Trial notebook: a minibinder against the transcriptional repressor NrdR

Target, bacterial transcriptional repressor NrdR: MRCPSCSFGSSKVVDSRMSNANNSIRRRRECESCKFRFTTFERLQSTNFFVKKRNGSTEPYDRDKLEKGILLSCVKRPIDTGKIKENLNELEEKWGREQTVSTQKIGKEVLTMLKELDRVAFIRFASVYRDFEDLESFETEVKKLLNE
Starting binder, a minibinder of 94 residues: GGHMTNKDFLELILLVIGYYKNAKKNGDSLRDALYDFIEDAEEQLKDKDDKEEIEEAKNRIIDLIEYSKLSDVSLVWSIIYVLQSMNIKVLLKQ

Computed backbone of the complex, before any changes:
């Protein structure tokens, strides 16, 4: 790890703690040459997996694309966006243990998360994820939520 | 608060879907059914002090009906979010 001040290749760790719901380890480092102190973050490469889509194709997982879709379902809902990010980090940790995760599994687990947070955000995300083609399917899911 | 409960929100969705379903059964256009919904909603809200807000919401919904290329489900969602600002609990009393 090169010092950002002098580019010397050796530093020592003077403090460590967990950060971002155990997604990373925050380390305070001191350059062994110039004594400059700097902070590094270490995390598992949990977002380096592939997504298998319904049509059989695969693509790299895109956190920003998924998070944007989740946040759109939460517009005007009383939901803490920090809580959404923490829950998504936990899901990504689970998914990152696999080389490939299906869109269906991702959608199902996001729906489970949203149902715990806000049932309206849940059904909004479900209407996009399940691609309700007709109002009867949409109506059925809304009635199901009302009876729960 | 002025916020709809989750139950109120879900019930409003079912109300709007009811107008769509009746239009389909009778061979009426979905546009006509949604205009009927808007007129009923406006009538129930006419005693509020937010007349300008009601007129703006009505115009936004008319624009969605006439000019959007949204699926039926997406159109329902768009209408519901416009109505959220109109304190639509009055509509659910019916």
């Amino acid at each position: 790890m090169r010092c950002p001040s002098c580019s010397f290749g050796s530093s020592k760790v003077v403090d460590s703690r967990m950060s971002n719901a155990n997604n990373s380890i925050r380390r305070r480092r001191e350059c062994e040459s110039c004594k400059f102190r700097f902070t590094t973050f270490e995390r598992l490469q949990s977002t380096n997996f592939f997504v298998k889509k319904r049509n059989g194709s695969t693509e790299p997982y895109d956190r920003d694309k998924l998070e944007k879709g989740i946040l759109l379902s939460c517009v005007k809902r009383p939901i803490d966006t920090g809580k959404i990010k923490e829950n998504l980090n936990e899901l990504e940790e689970k998914w990152g243990r696999e080389q490939t995760v299906s869109t269906q599994k991702i959608g199902k687990e996001v729906l489970t998360m949203l149902k715990e947070l806000d049932r309206v955000a849940f059904i909004r995300f479900a209407s996009v994820y399940r691609d309700f083609e007709d109002l009867e399917s949409f109506e059925t899911e809304v009635k199901k939520l009302l009876n729960e | 608060g002025g916020h709809m409960t989750n139950k109120d929100f879900l019930e409003l969705i079912l109300l709007v879907i009811g107008y769509y379903k009746n239009a389909k059964k009778n061979g009426d256009s979905l546009r006509d059914a949604l205009y009927d919904f808007i007129e009923d909603a406006e009538e129930q809200l006419k005693d509020k002090d937010d007349k300008e807000e009601i007129e703006e919401a009505k115009n936004r919904i008319i624009d969605l009906i006439e000019y959007s290329k949204l699926s039926d489900v997406s159109l329902v969602w768009s209408i519901i979010y416009v109505l959220q600002s109109m304190n639509i609990k009055v509509l659910l009393k019916q």

NrdR is a bacterial repressor of the genes for ribonucleotide reductase, the enzyme that makes DNA building blocks. The site used here is mostly helical. Its greasy part is formed by the target's V120, I123, V128, L135, F138, V142, L145 and L146. Charged residues surround it: R77, R124, R130 and K143 are positive, while E133, D134 and E139 are negative. A loop holding V75, K76 and R77 lies at one edge, with L72 nearby.

The binder meets this site with two helices, the first and the fourth. In the starting model, binder residues L10, I13, L14 and I17 cover the greasy strip, N6 hydrogen-bonds to the target's R77, and K21 pairs with its E139. On helix 4, W77 lies against I123, R124, S127 and F138.

Every structure here, and every change in binding, is a model's prediction; nothing has been measured at the bench. Each trial makes its swaps in the incumbent, the best design so far by prediction.

Trial 1. The swaps are L10I and I13L, both on helix 1. L10 packs against the target's V142, L145 and L146, and I13 against F138. Where L10I and I13L are made, this binder's predicted affinity slips sharply, and the incumbent stays as it was. The model finds no placement it trusts, so there are no new contacts to read. Leucine and isoleucine match in size and greasiness, so the likely culprit is side-chain shape, though the pair does not say at which position.

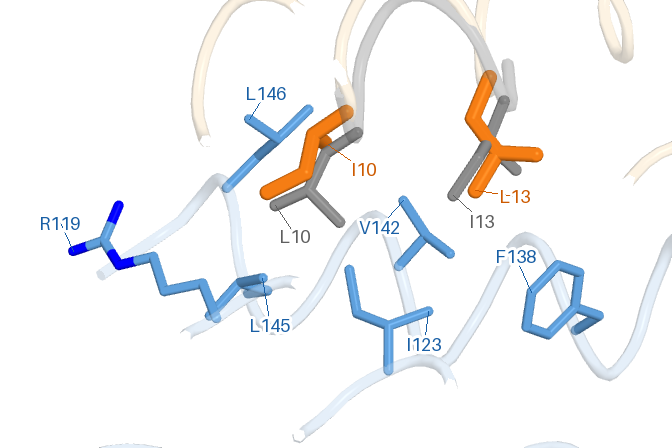
Close-up of L10I and I13L, with the old side chains gray, the new ones orange, and target residues including I123, F138, V142, L145 and L146 blue. Each close-up shows one of several predicted models, with close polar atoms joined by dashes; only those that persist from model to model count as bonds in the text.

Trial 2. The swaps are F9W on helix 1 and V73Y on helix 4. F9 packs on the target's V120, while V73 touches F132 and F138. It seems that F9W with V73Y, when placed in the incumbent, is favorable to predicted binding; both carry forward. The pose shifts. W9 has no steady target contact, while the side chain of Y73 hydrogen-bonds to the backbone of L135 and packs on that residue. N6 trades its hydrogen bond to R77 for one to R124 and leaves V120, L14 leaves E139, K7 reaches L146, and W77 reaches L135. Tyrosine's hydroxyl, absent in valine, allows the new bond, but whether the bond or the shifted pose accounts for the gain stays open.

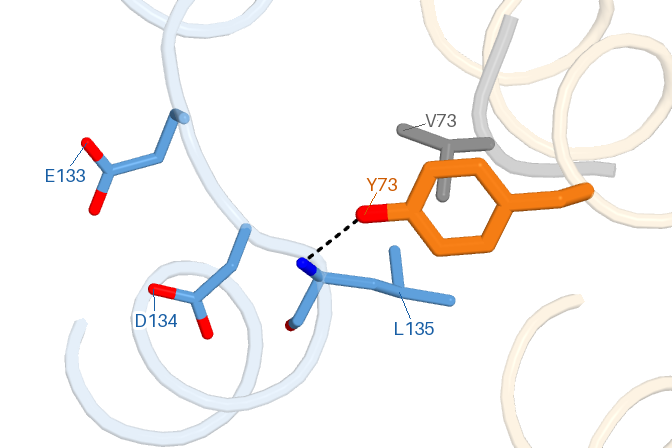
Close-up of V73Y near the target's E133, D134 and L135, with the old binder laid onto the new pose.

Trial 3. The swaps are L10F on helix 1 and L92F near the end of helix 4. L10 packs on V142, L145 and L146 of the target, and L92 on V75. Here is the predicted call for L10F with L92F: binding is far down, and the incumbent is kept. Again no trustworthy pose emerges. Both swaps put a bulky ring where a leucine sat, and one or both may be too large for the space, but without a pose this is only a guess.

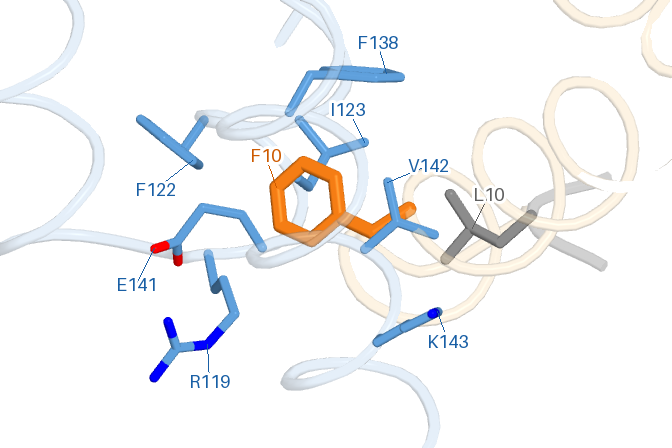
Close-up of L10F near target residues including I123, F138, V142 and K143, with the variant laid onto the earlier design's pose.

Trial 4. The swaps are W9F, which restores the starting residue in the shifted pose, and Q84N on helix 4. W9 has no steady contact to lose; Q84 packs on the target's R124 and S127. Where W9F and Q84N are made, this binder's affinity is predicted to climb, and both swaps join the incumbent. F9 now packs on I123, and N84 keeps both of Q84's contacts. L10 also gains I123 and I13 gains V142, while K7 leaves L146 and the backbone of Q94 loses its hydrogen bond to K76. The smaller phenylalanine ring may simply fit closer to the target than tryptophan did, though the share owed to Q84N is unknown.

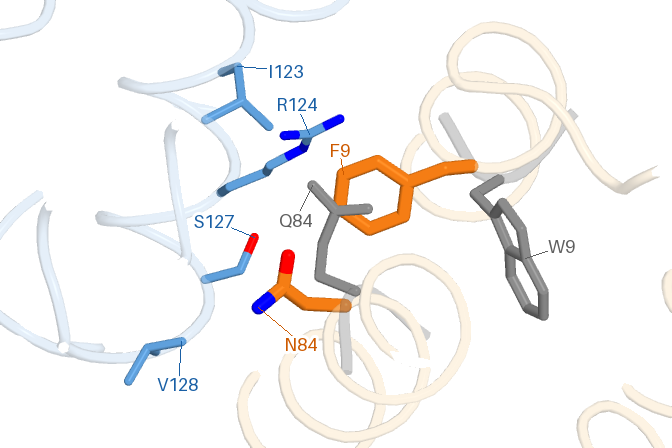
Close-up of W9F and Q84N near the target's I123, R124, S127 and V128.

Trial 5. The swaps are Y20V on helix 1 and V76A on helix 4. Both old residues pack on the same target residue, L135. It seems that Y20V with V76A, when placed in the incumbent, is strongly unfavorable to predicted binding, so neither is kept. The model offers no pose it can stand behind. Both swaps trim bulk that faces L135, and losing that greasy cover from two sides is a plausible cause.

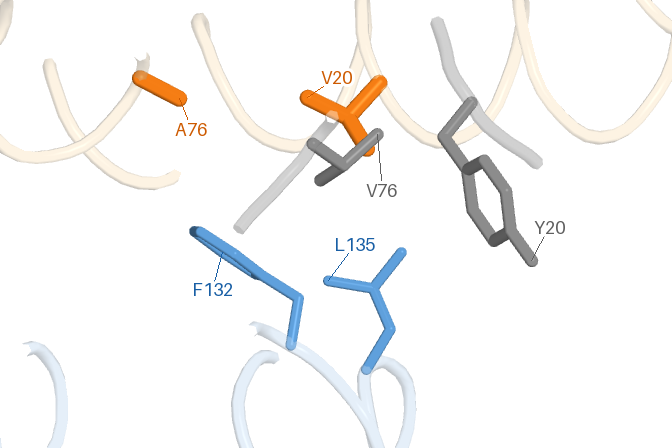
Close-up of Y20V and V76A near the target's F132 and L135.

Trial 6. The swaps are Y20R on helix 1 and Q94L in the loop at the binder's end. Y20 packs on the target's L135; Q94 only grazes K76. Here is the predicted call for Y20R with Q94L: binding is far down, and the incumbent holds. R20 still packs on L135, and L94 finds nothing steady. The pose moves, however: N6 bonds to R77 instead of R124, F9 sits on V120 instead of I123, and L10 touches R119 instead of I123. Arginine brings a charge to a spot where an aromatic ring met a leucine, which may unsettle the fit, although the pair was never split.

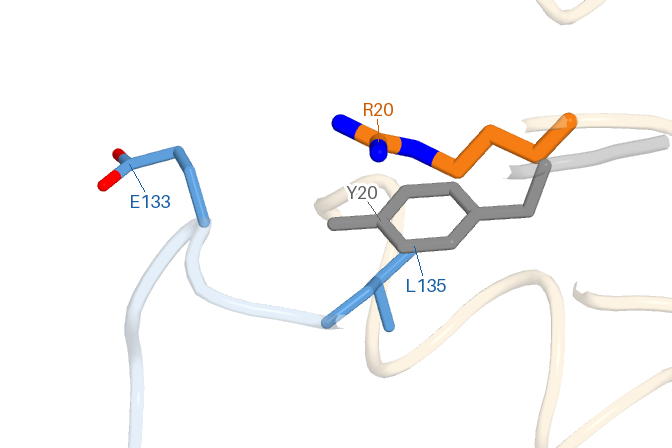
Close-up of Y20R near the target's E133 and L135, with the old binder laid onto the new pose.

Trial 7. The swaps are I13L and I17L, neighbors one turn apart on helix 1. I13 packs on the target's F138 and V142, and I17 on L135 and E139. Where I13L and I17L are made, this binder's predicted affinity slips by a large margin, so both isoleucines stay. L13 packs on I123 and V142, and L17 on F138 alone. The pose shifts: N6 bonds to R77 and packs on V120, giving up R124, L14 gains E139, and F9 and L10 both leave I123. As size and polarity hardly change, side-chain shape is again the likely reason. I13L has now failed in two different pairs, but never been tried alone.

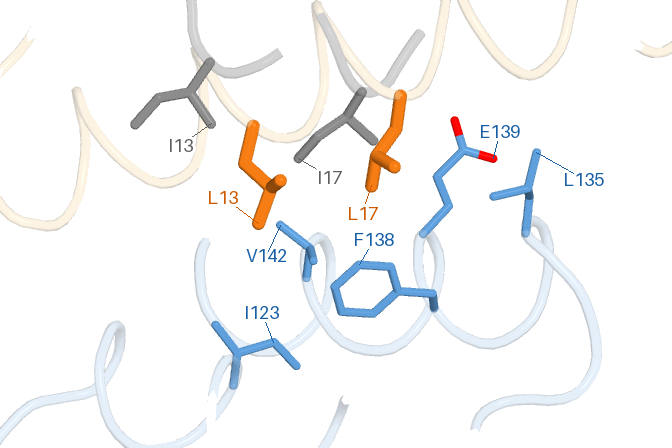
Close-up of I13L and I17L near the target's I123, L135, F138, E139 and V142, with the old binder laid onto the new pose.

Trial 8. The swaps are N6D, near the start of helix 1, and N84Y on helix 4. N6 hydrogen-bonds to the target's R124, and N84 packs on R124 and S127. It seems that N6D with N84Y, when placed in the incumbent, is predicted to be very unfavorable to binding; the incumbent is unchanged. Yet contacts do form: D6 makes a salt bridge with R77 and packs on V120, while Y84 packs on V120 and R124 and hydrogen-bonds to R124. In the shifted pose L14 gains E139, K24 pairs with E136, and Y73 packs on R130. In exchange I13 loses F138, Y73 its hydrogen bond to the backbone of L135, and I80 its contact with S127. The much larger tyrosine may force this shift, at the greasy core's expense.

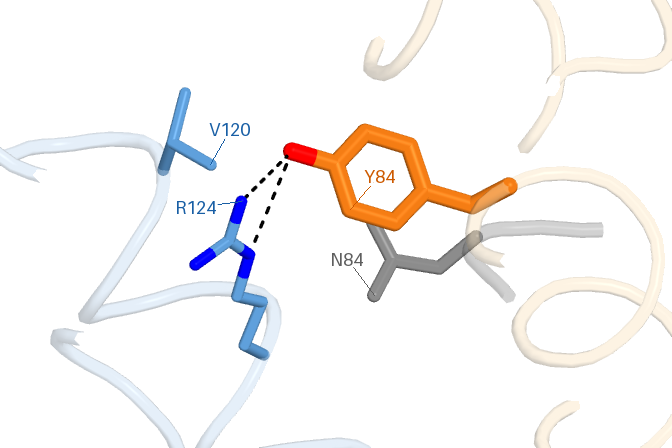
Close-up of N84Y near the target's V120 and R124, with the old binder laid onto the new pose.

Trial 9. The swaps are N6D once more, now with N87L on helix 4. N6 hydrogen-bonds to the target's R124, which N87 only brushes. Here is the predicted call for N6D with N87L: binding is up, and both swaps enter the incumbent. D6 forms salt bridges with both R77 and R124 and packs on V120. L87 packs on R124, F9 moves from I123 to R124, and I88 gives up R124. A negative aspartate between two positive arginines is a natural match. It did not rescue the pair with N84Y, so what accompanies it matters, and N87L may deserve part of the credit.

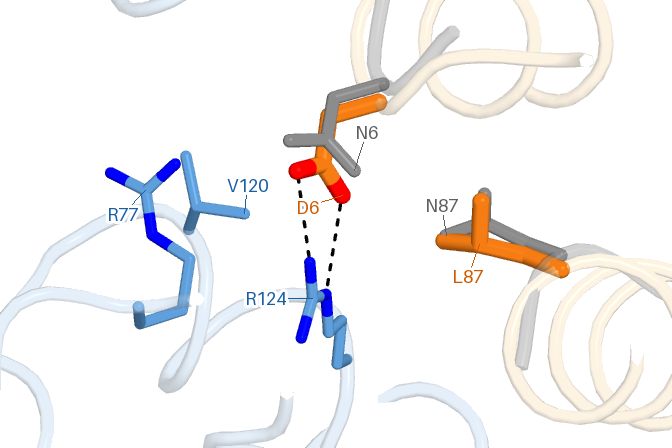
Close-up of N6D and N87L near the target's R77, V120 and R124.

Trial 10. The swaps are E11H on helix 1 and I88V on helix 4. E11 packs on the target's L146, and I88 on L72. Where E11H and I88V are made, this binder's affinity is predicted to be about preserved; with no gain, the incumbent stands. H11 still packs on L146, while V88 barely reaches L72. E11 had no charged partner on the target, so giving up its charge probably costs little.

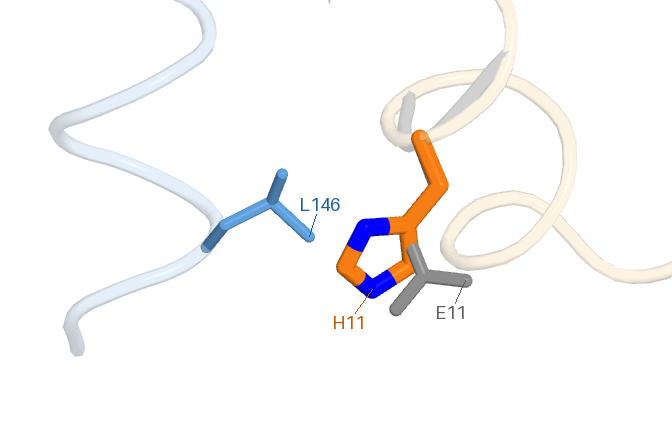
Close-up of E11H near the target's L146.

Trial 11. The swaps are F9L on helix 1 and L91W late in helix 4. F9 packs on the target's R124, and L91 on V75 and K76. It seems that F9L with L91W, when placed in the incumbent, is predicted to be highly unfavorable to binding, and it is set aside. L9 has no steady contact, W91 keeps K76 but not V75, and Y73 adds a hydrogen bond to the backbone of E133. The lost contacts may contribute, but W9 also lacked a steady contact in a pair that did well, so they do not fully explain the drop.

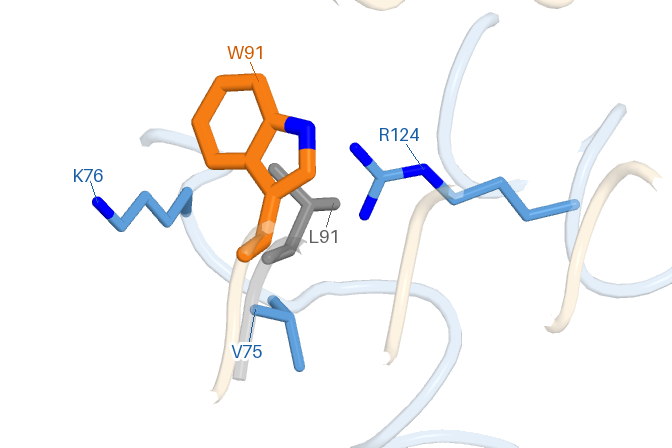
Close-up of L91W near the target's V75, K76 and R124.

Trial 12. The swaps are L14R and Y20F, both on helix 1. L14 packs on the target's V142, K143 and L146, and Y20 on L135. Here is the predicted call for L14R with Y20F: binding is about flat, and the incumbent remains. R14 keeps K143 and L146 but not V142, and F20 stays on L135. I17 gains F138 as V76 loses L135. Phenylalanine keeps the ring and drops only a hydroxyl that made no bond to the target, which fits the small effect.

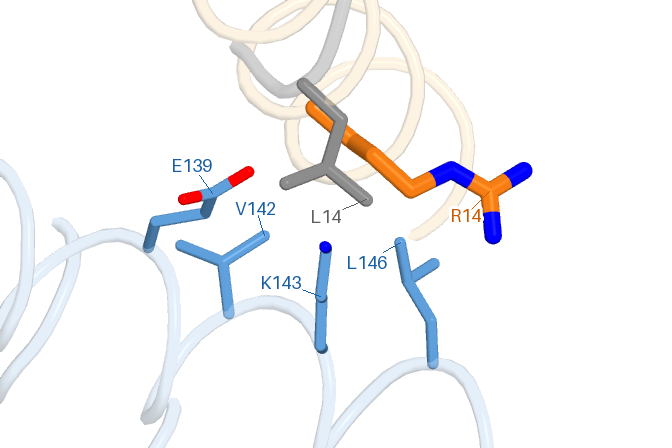
Close-up of L14R near the target's E139, V142, K143 and L146.

Trial 13. The swaps are K21E on helix 1 and Y73I on helix 4. K21 forms a salt bridge with the target's E139 but also sits near the like-charged K143. The side chain of Y73 hydrogen-bonds to the backbone of L135 and packs on L135. Where K21E and Y73I are made, this binder's predicted affinity is roughly preserved, and the incumbent is not replaced. E21 now sits near E139, like charge by like charge, and I73 still packs on L135 without the hydrogen bond. Retained greasy contact at position 73 may soften the change, and neither polar link looks decisive.

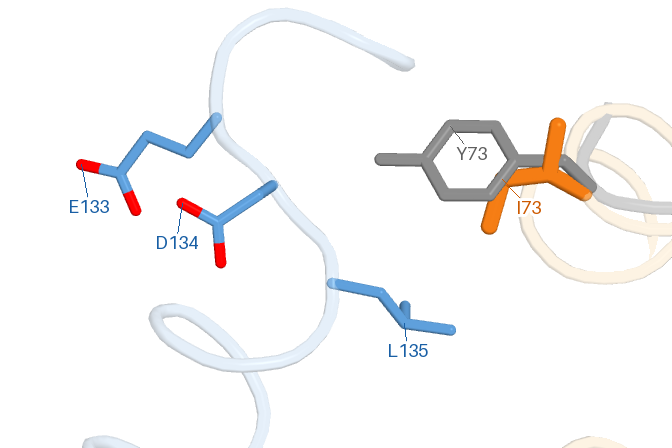
Close-up of Y73I near the target's E133, D134 and L135.

Trial 14. The swaps are L14M and K21N on helix 1. L14 packs on V142, K143 and L146 of the target; K21 has its salt bridge with E139 and its awkward neighbor K143. It seems that L14M with K21N, when placed in the incumbent, is more or less inconsequential for predicted binding, so the incumbent carries on. M14 packs on E139, V142 and K143, N21 only skims E139, and I17 gains F138. Methionine is greasy and close to leucine in size, which probably helps it stand in.

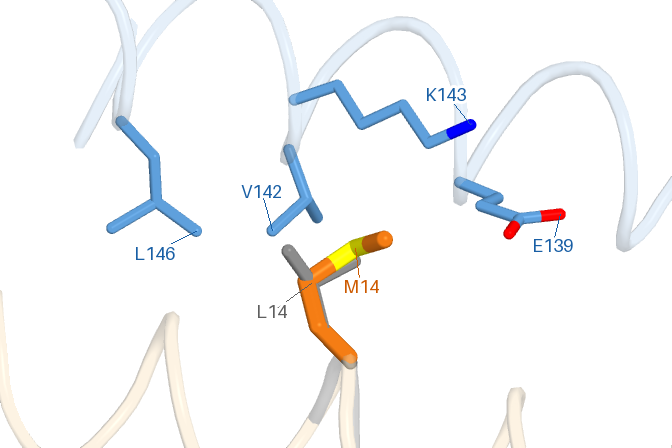
Close-up of L14M near the target's E139, V142, K143 and L146.

Trial 15. The swaps are Y73E and S78N, both on helix 4. Y73 hydrogen-bonds through its side chain to the backbone of the target's L135 and packs there; S78 just brushes R130. Here is the predicted call for Y73E with S78N: binding is nearly flat, and the incumbent keeps its place. E73 still packs on L135 but loses the hydrogen bond, while N78 gains one to R130. L14 picks up E139 and I13 drops V142. The new polar link may offset the lost one.

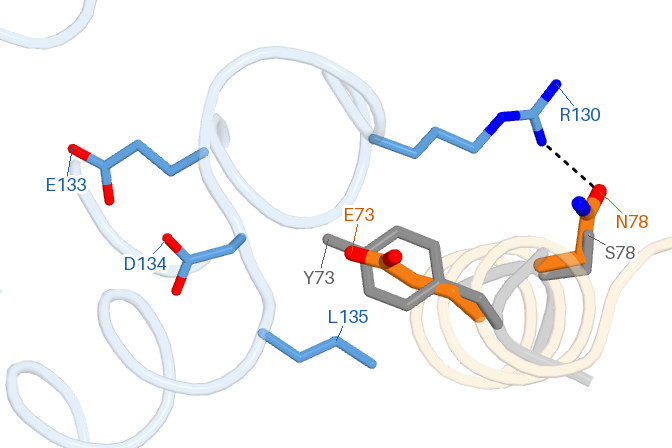
Close-up of Y73E and S78N near the target's R130, E133, D134 and L135.

Trial 16. The swaps are I17V on helix 1 and L87E on helix 4. I17 packs on the target's L135 and E139, and L87 on R124. Where I17V and L87E are made, this binder's predicted affinity slips heavily, and both are dropped. V17 hardly reaches L135 or E139, and E87 has no steady contact, not even a salt bridge with R124. L14 and K21 pack on E139 and Y73 on F132, but I13 loses F138, Y73 its hydrogen bond to the backbone of L135, and I80 its hold on S127. Valine is smaller than isoleucine, which may explain the thinner contact at position 17.

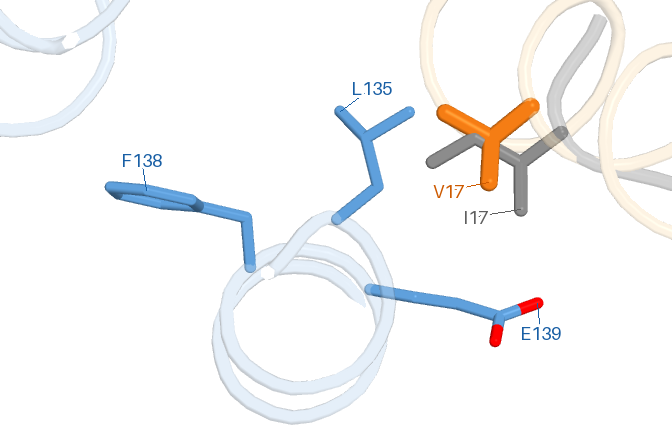
Close-up of I17V near the target's L135, F138 and E139.

Trial 17. The swaps are L10Y on helix 1 and I80S on helix 4. L10 packs on I123, V142, L145 and L146 of the target, and I80 on S127 and F138. It seems that L10Y with I80S, when placed in the incumbent, is markedly unfavorable to predicted binding, and the incumbent survives. Y10 keeps all four contacts, whereas S80 scarcely touches S127 or F138. K7 gains L146, F9 loses R124, and N84 loses S127. Serine is small and polar, a poor stand-in for isoleucine beside F138, though L10Y may also do harm that the contacts do not show.

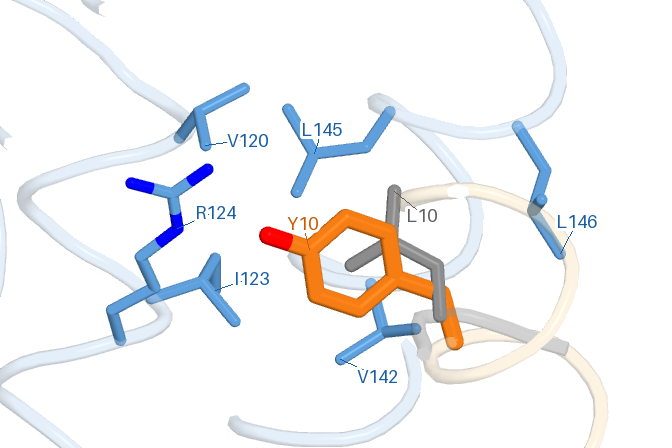
Close-up of L10Y near target residues including I123, V142, L145 and L146.

The overall best is therefore the incumbent from trial 9. It differs from the start by N6D, V73Y, Q84N and N87L, and it is predicted to bind far better.

Final binder: GGHMTDKDFLELILLVIGYYKNAKKNGDSLRDALYDFIEDAEEQLKDKDDKEEIEEAKNRIIDLIEYSKLSDYSLVWSIIYVLNSMLIKVLLKQ

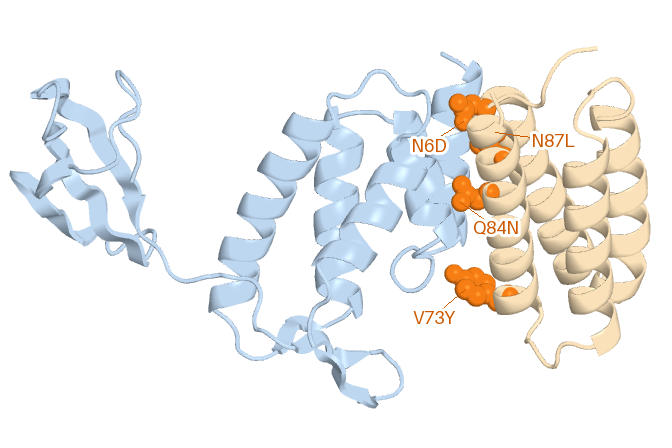
The whole final complex, with the target pale blue, the binder pale orange, and the side chains that differ from the start shown as orange spheres.

What this target wants from a binder, as far as the predictions go, is a well-fitted greasy face on helix 1. They favor leucine at position 10, against the target's I123, V142, L145 and L146; isoleucine, phenylalanine and tyrosine there each belonged to a pair that fell far. They favor isoleucine at 13 and 17, facing L135, F138, E139 and V142, and even leucine or valine came with large losses. Position 20 seems to need an aromatic ring against L135: phenylalanine is tolerated, while valine and arginine appeared in failing pairs.

Helix 4 supplies the other side. Greasy residues at 76 and 80 look worth keeping, since alanine and serine there came with large drops. W77, never varied, lies on R130, L135 and F138 in the final model. A compact asparagine at 84 and a leucine at 87 sit well beside R124, whereas tyrosine and glutamate at those positions joined failing pairs.

At the charged edge, an acid at position 6 suits R77 and R124, provided its partner swap does not disturb the pose. Phenylalanine at 9 is the favored choice, though less firmly supported. Positions 11, 14, 21 and 73 look forgiving, and are sensible places to change other properties of the design.

The main things to avoid are reshaping the greasy core, shrinking the residues that cover L135 and F138, and adding bulk beside R124. Nearly all of this rests on paired swaps, so single swaps at 6, 10, 13, 17 and 87 would be the most useful next check.